The starting design is a 122-residue nanobody that lays its CDR3 loop along a strand and against a helix of ribosomal protein eL14 from Methanococcus maripaludis.

Target sequence: MAAIEVGRVCIKTLGREAGNTCVIVEVLDKNFVVIDGSVKRRRCNLKHVEPTDKKVDLEKAASTEEVKLALDAAGLL

Starting nanobody: EVQLVESGGGLVQAGGSLRLFCAASGFTLERAYTAWLRQAPGKRREWVAMIGTRGEIDYADSVKDRFTISRDNAKNTVSLQMNSLKPEDTAIYFCAAVSMSSNRDARIRIHWGQGTQVTVSS

Co-folded model of the target and the binder:
């Protein structure tokens, strides 16, 4: 199973951005992360993302442009 | 060891041209996603142009029709021809290339150059 960590590629599962690909850019606590990508950068409940087996090598708080560049290169945007 | 090195920056008057180069070592740019980004003082780094894994090319609206990205596979370089330069094009220009790890890790890695300064005077 894929770990919840900075750089983890996920699929948003709830809300108006459901189905959109995102990346965890920060782990806040056991229930919340910050996501970015094909979603606006925001705090998000872990119940509302599905982690994939893909990971971007990012430092914490990577820029939106960096996240989008990685996803676009991987064909996931 | 992957290394990207940008060159070709400098000072140029508005309306002029420059050609930037990004040379890669330890990494083959053929069929790699490569992009140019730029960062003006006090601003966020912004995307400028890309050439994708299948050769697809796209540009930011602000540079479309003035800038041309190209790749030279024999030299393992990507270049950015910049024409009709404007003062707002003043920035540090960065080359970025994306690699995917071997099949075990499914890792996506961005490699950055150090940047090259472009200054466009009025």
């Amino acid at each position: 199973m894929a770990a919840i960590e900075v750089g983890r590629v996920c699929i948003k599962t709830l809300g108006r951005e459901a189905g959109n690909t995102c990346v965890i850019v920060e782990v806040l606590d056991k229930n919340f992360v910050v996501i970015d990508g094909s979603v606006k950068r925001r705090r998000c409940n872990l119940k509302h993302v599905e982690p994939t087996d893909k990971k971007v090598d990012l430092e914490k708080a990577a820029s939106t442009e960096e996240v989008k560049l990685a996803l676009d290169a991987a064909g996931l945007l | 060891e992957v290394q990207l090195v940008e060159s070709g920056g400098g000072l140029v008057q508005a309306g002029g041209s420059l050609r930037l180069f990004c040379a890669a070592s330890g990494f083959t740019l053929e069929r790699a996603y490569t992009a140019w980004l730029r960062q003006a003082p006090g601003k966020r780094r912004e995307w400028v142009a890309m050439i994708g894994t299948r050769g697809e090319i796209d540009y930011a609206d602000s540079v479309k029709d003035r800038f041309t990205i190209s790749r030279d596979n024999a030299k393992n370089t990507v270049s950015l021809q910049m024409n009709s330069l404007k003062p707002e094009d003043t920035a540090i220009y960065f080359c970025a290339a994306v690699s995917m790890s071997s099949n075990r890790d499914a890792r996506i890695r961005i490699h950055w150059g150090q940047g090259t300064q472009v200054t466009v005077s009025s």

Every structure and verdict here comes from computation, with no affinity measured. Numbering runs sequentially along each chain rather than by an antibody scheme, and all substitutions are in the binder.

Binder A106 and I108 form backbone hydrogen bonds with the target strand at K55 and D57, while binder R107 and R109 form salt bridges with target D57. The target helix, from E66 to A74, meets the binder's V98, M100, I108 and I110 in CDR3, Y33 in CDR1 and W112 in the framework.

What follows from T to A at position 28, Y to N at position 33 and G to T at position 52? Only Y33 has steady contacts, resting on target L69, D72 and A73 and hydrogen bonding to D72.

The result is a predicted loss. N33 bonds to the backbone of target A73 instead, and binder I108 and I110 lose some helix contact. Removing the ring may be responsible, though the substitutions are not separated.

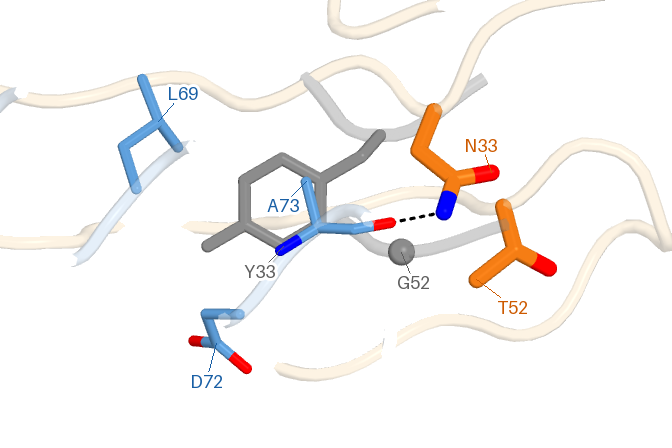
Y to N at position 33 and G to T at position 52, with old side chains gray, new ones orange, and target L69, D72 and A73 blue. Here and below, any dashes link polar atoms that lie close in one sampled model; the text goes by what most predictions agree on, which may be fewer bonds.

How does a variant fare with Y to S at position 33, I to T at position 57 and R to K at position 109? Binder Y33 lies on the helix, I57 has no steady contact, and R109 pairs with target D57.

The calculation disfavors it. S33 reaches only target A73, and K109 merely grazes target D57. Either weakened contact could contribute.

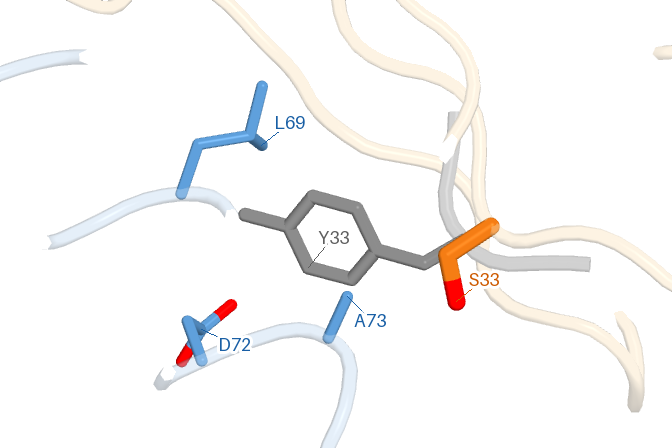
Y to S at position 33, beside target L69, D72 and A73.

What about Y to V at position 33, T to I at position 53 and I to Y at position 108? Y33 bonds to target D72, T53 brushes target A73, and I108 nestles among target V56, A70 and A74.

This variant is inferior by the score. The nanobody shifts, and V33 and Y108 both reach target L77. Y108 keeps its backbone bonds but leaves target A70, so its ring may fit poorly between strand and helix, though V33 also gives up target D72.

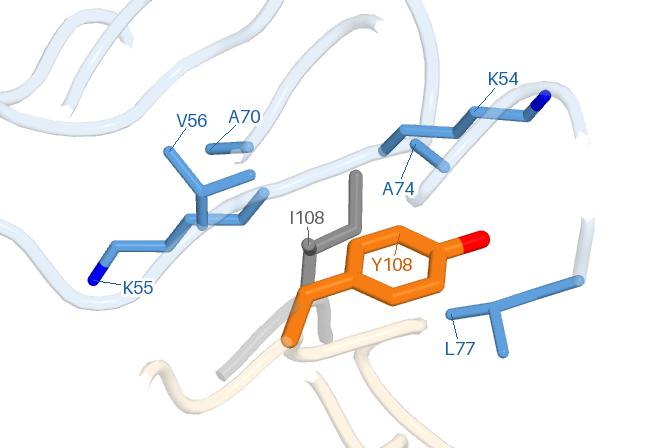
I to Y at position 108, among target K54, K55, V56, A70, A74 and L77.

What happens with Y to S at position 33, M to I at position 100 and R to K at position 109? Y33 covers target L69, D72 and A73, M100 touches target A74, and R109 pairs with target D57.

Together they are predicted to be harmful. I100 still meets A74, but K109 touches D57 without a salt bridge and S33 retains only A73. Serine is probably too short to stand in for tyrosine.

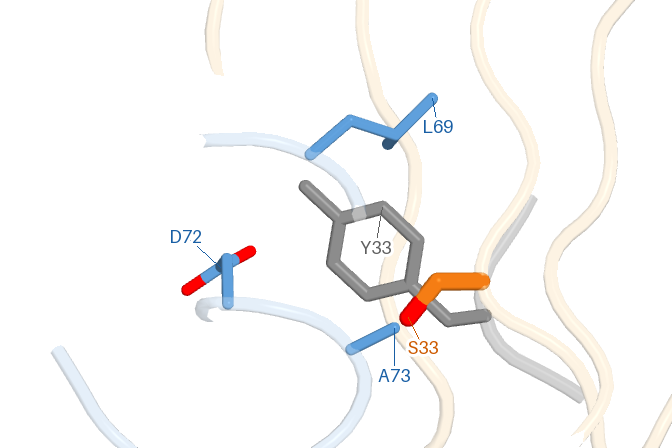
Y to S at position 33, facing target L69, D72 and A73.

What does V to L at position 98 do alone? The valine sits against target A73.

It brings a large predicted loss, and the nanobody can no longer be placed reliably. There are no dependable contacts to inspect, but the space beside the helix may be too tight for a longer, differently branched side chain.

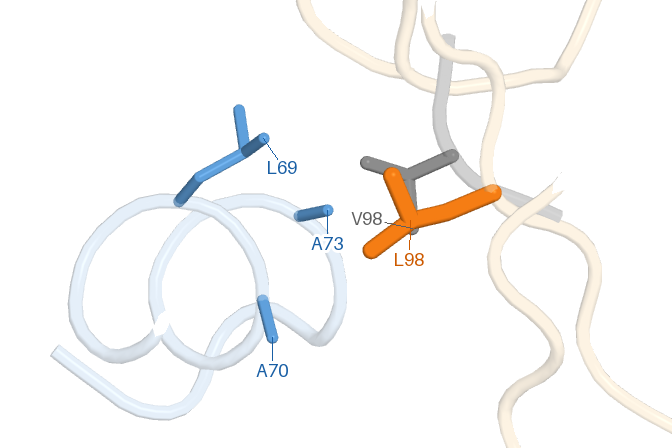
V to L at position 98, near target L69, A70 and A73.

How does Y to R at position 33 compare? The tyrosine lies across target L69, A73 and the acidic D72.

Arginine is computed to be unfavorable, and the binding arrangement becomes uncertain. A charge complementary to D72 apparently cannot replace a flat ring with a well-placed hydroxyl.

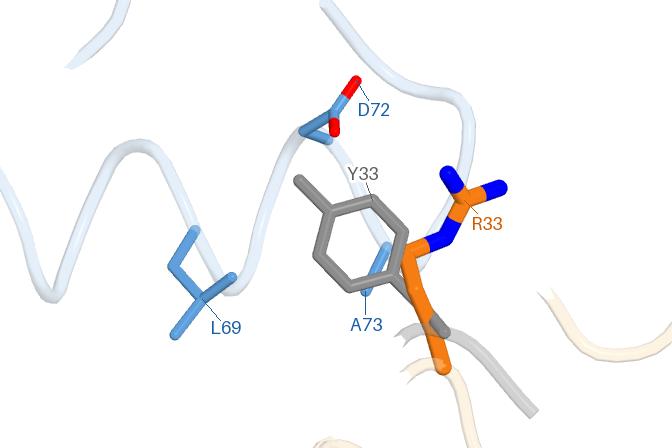
Y to R at position 33, with target L69, D72 and A73.

What comes of A to M at position 106? The alanine touches target K54 and shares a backbone hydrogen bond with target K55.

This is a predicted gain, and the variant becomes the current lead. M106 keeps those contacts and adds target D53. Its longer side chain plausibly covers more surface, outweighing the loss of binder R109's salt bridge to target D57.

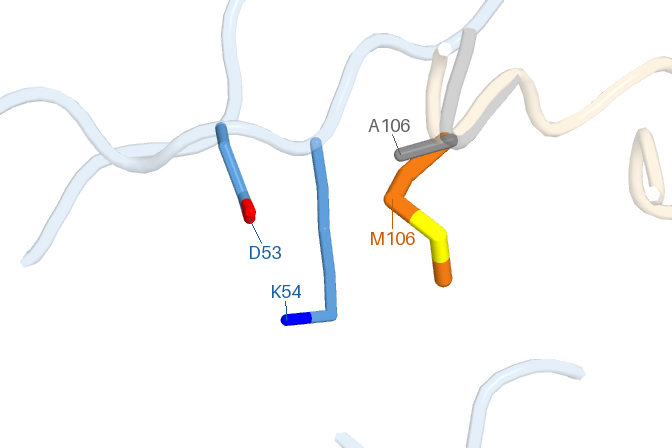
A to M at position 106, beside target D53 and K54.

With M106 in place, what is the effect of T to A at position 34, M to I at position 100 and S to Y at position 102? Of these, only M100 steadily touches the target, now at A73 and A74.

The calculation favors the combination, and all three carry forward. I100 touches just A74, while binder D105 gains contact with target D53. The loop may settle differently, but the contacts single out no substitution.

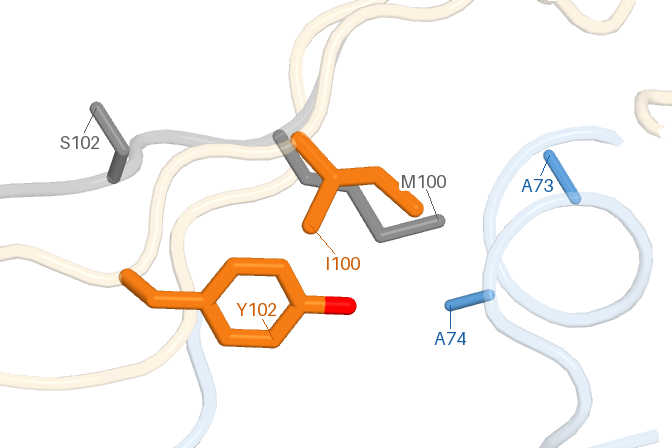
M to I at position 100 and S to Y at position 102, with target A73 and A74.

How does the current lead respond to Y to S at position 33, T to P at position 53 and R to G at position 54? Y33 holds its usual helix contacts, and the other two have no steady partner.

The variant is inferior by the score. S33 touches target A73 and bonds to its backbone, but leaves target L69 and D72. That may explain the loss, although proline and glycine could also reshape CDR2.

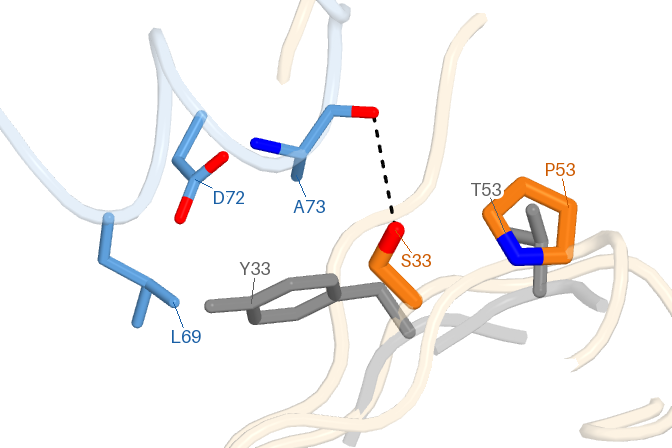
Y to S at position 33 and T to P at position 53, near target L69, D72 and A73.

What results from Y to Q at position 33, A to T at position 34 and D to E at position 105? Y33 bonds to target D72, A34 has no steady contact, and D105 forms a salt bridge with target R8 and touches target D53.

The set is predicted to be harmless but offers no clear gain, so the current lead stays. Q33 keeps the D72 hydrogen bond and contact with target A73, and E105 keeps the salt bridge. Glutamine may partly replace tyrosine, though the other substitutions could mask a cost.

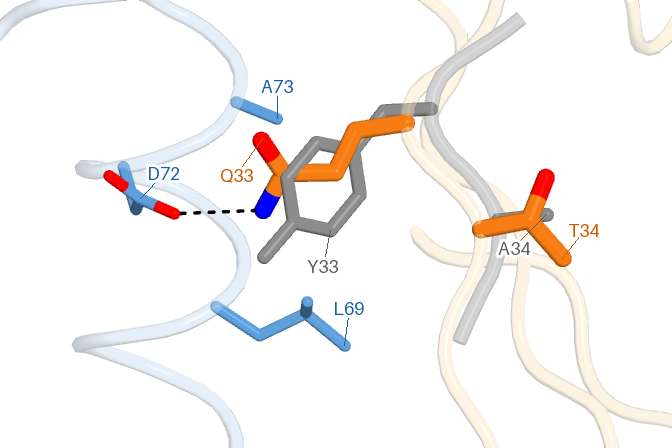
Y to Q at position 33 and A to T at position 34, with target L69, D72 and A73.

What does R to K at position 109 do by itself? In the current lead, the arginine lies against target D57 and again forms a salt bridge with it.

The calculation is essentially indifferent, and arginine stays. K109 touches D57 without a salt bridge, and binder R107 loses its own, suggesting that these charge pairs contribute little.

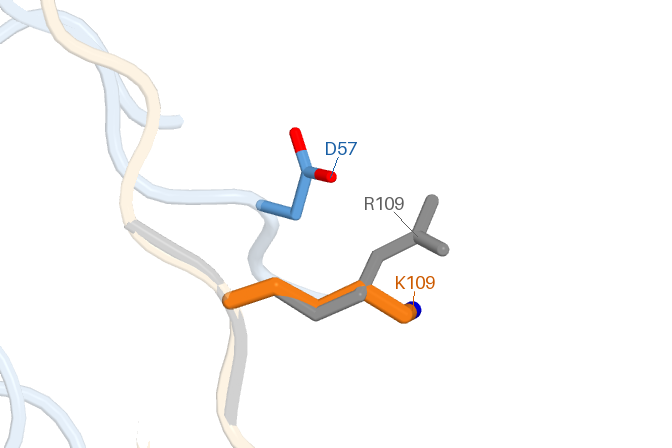
R to K at position 109, beside target D57.

How do Y to S at position 33, S to T at position 99 and R to K at position 109 fare together? Y33 rests on the helix, S99 has no steady contact, and R109 pairs with target D57.

They are computed to be unfavorable. K109 keeps the salt bridge here, but S33 meets only target A73, and binder I110 leaves target L69. Since lysine alone is neutral, suspicion falls on S33, although T99 is not tested separately.

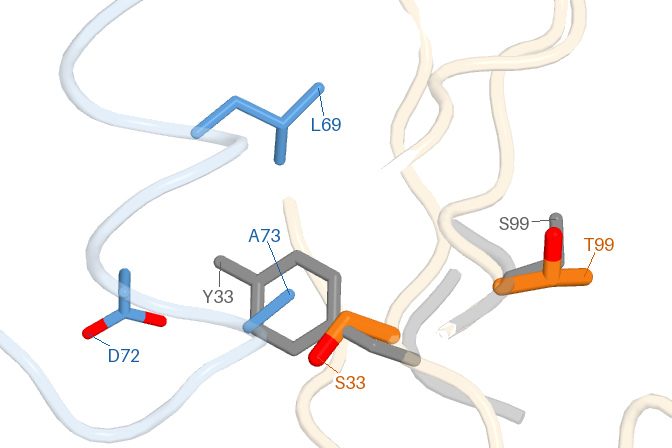
Y to S at position 33 and S to T at position 99, near target L69, D72 and A73.

What about D to E at position 105 alone? The aspartate pairs with target R8 and touches target D53.

It is predicted to be helpful and joins the current lead. E105 keeps the R8 salt bridge without touching D53 in this model. Extra reach may improve the pairing or ease repulsion from D53. This gain also hints that E105 offsets a cost in the earlier Q33 variant.

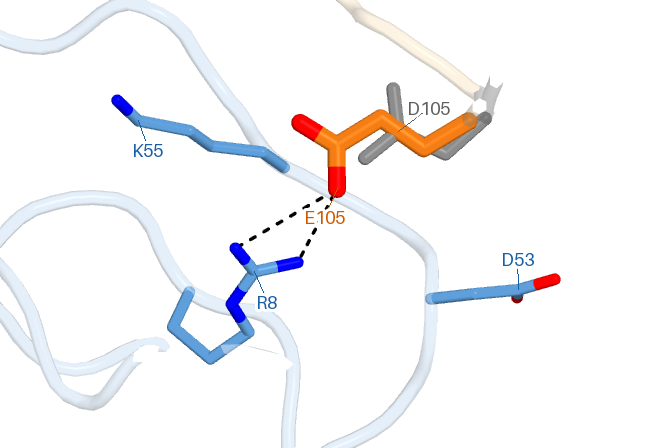
D to E at position 105, with target R8, D53 and K55.

What follows from T to D at position 28, N to G at position 103 and R to K at position 109? Only R109 has a steady contact, against target D57.

There is a slight predicted gain, and all three are kept. K109 still touches D57, D28 and G103 find no steady partner, and binder M106 loses a contact with target A74. These contacts do not explain the improvement.

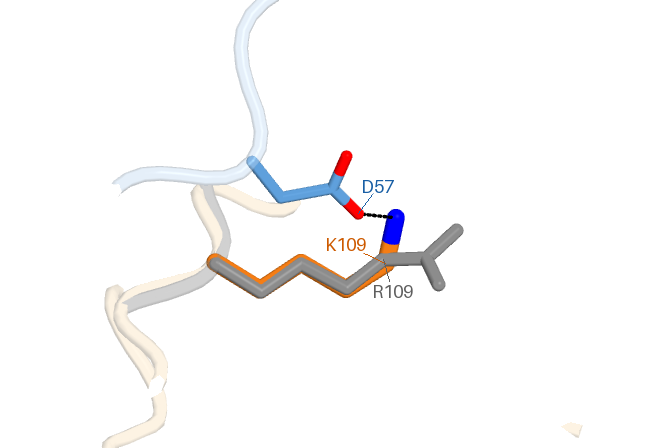
R to K at position 109, next to target D57.

How does Y to L at position 33 fare? The tyrosine still covers target L69, D72 and A73 and hydrogen bonds to D72.

Leucine is disfavored by the calculation. It touches the same residues but cannot make the hydrogen bond, and binder I110 and W112 lose target L69. Nonpolar contact alone appears insufficient here.

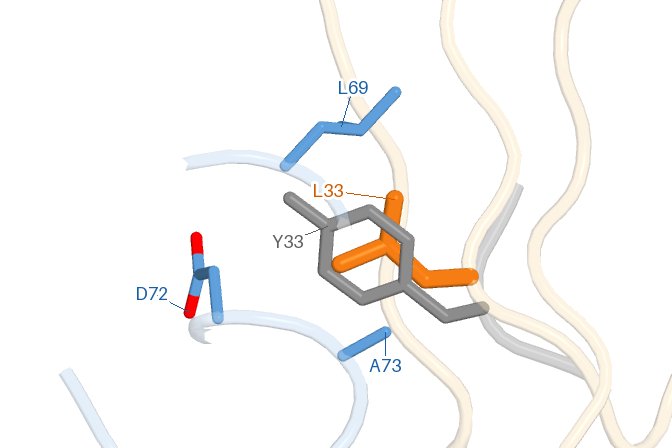
Y to L at position 33, against target L69, D72 and A73.

The best design overall carries D28, A34, I100, Y102, G103, E105, M106 and K109. It is far superior to the start by the score, and its interface is predicted with confidence.

Final nanobody: EVQLVESGGGLVQAGGSLRLFCAASGFDLERAYAAWLRQAPGKRREWVAMIGTRGEIDYADSVKDRFTISRDNAKNTVSLQMNSLKPEDTAIYFCAAVSISYGREMRIKIHWGQGTQVTVSS

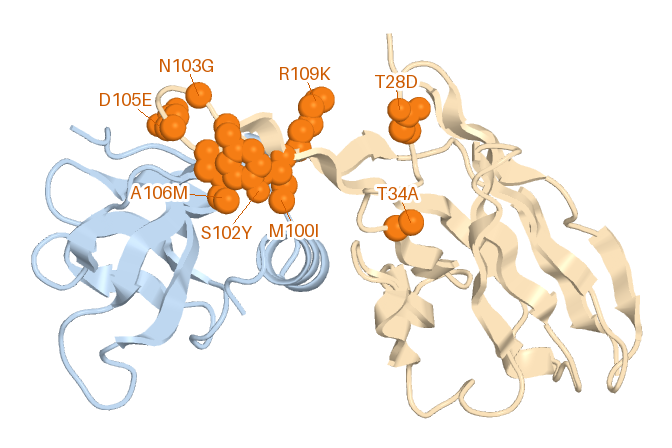
The final complex, with the target pale blue, the binder pale orange and side chains that differ from the start as orange spheres.

Against eL14, the predictions favor a binder whose backbone at positions 106 and 108 pairs with target D53, K55 and D57, while nonpolar V98, I100, I108, I110 and W112 cover the target helix. Position 33 does best with tyrosine, which combines broad contact with a hydrogen bond to target D72. The gains traceable to single substitutions come from longer side chains: methionine at 106 beside target K54, and glutamate at 105 facing target R8. Position 109 accepts arginine or lysine.

The predictions argue most strongly against leucine at 98, and also against leucine or arginine at 33. Small residues at 33 and tyrosine at 108 look unfavorable too, though that evidence comes only from combined substitutions.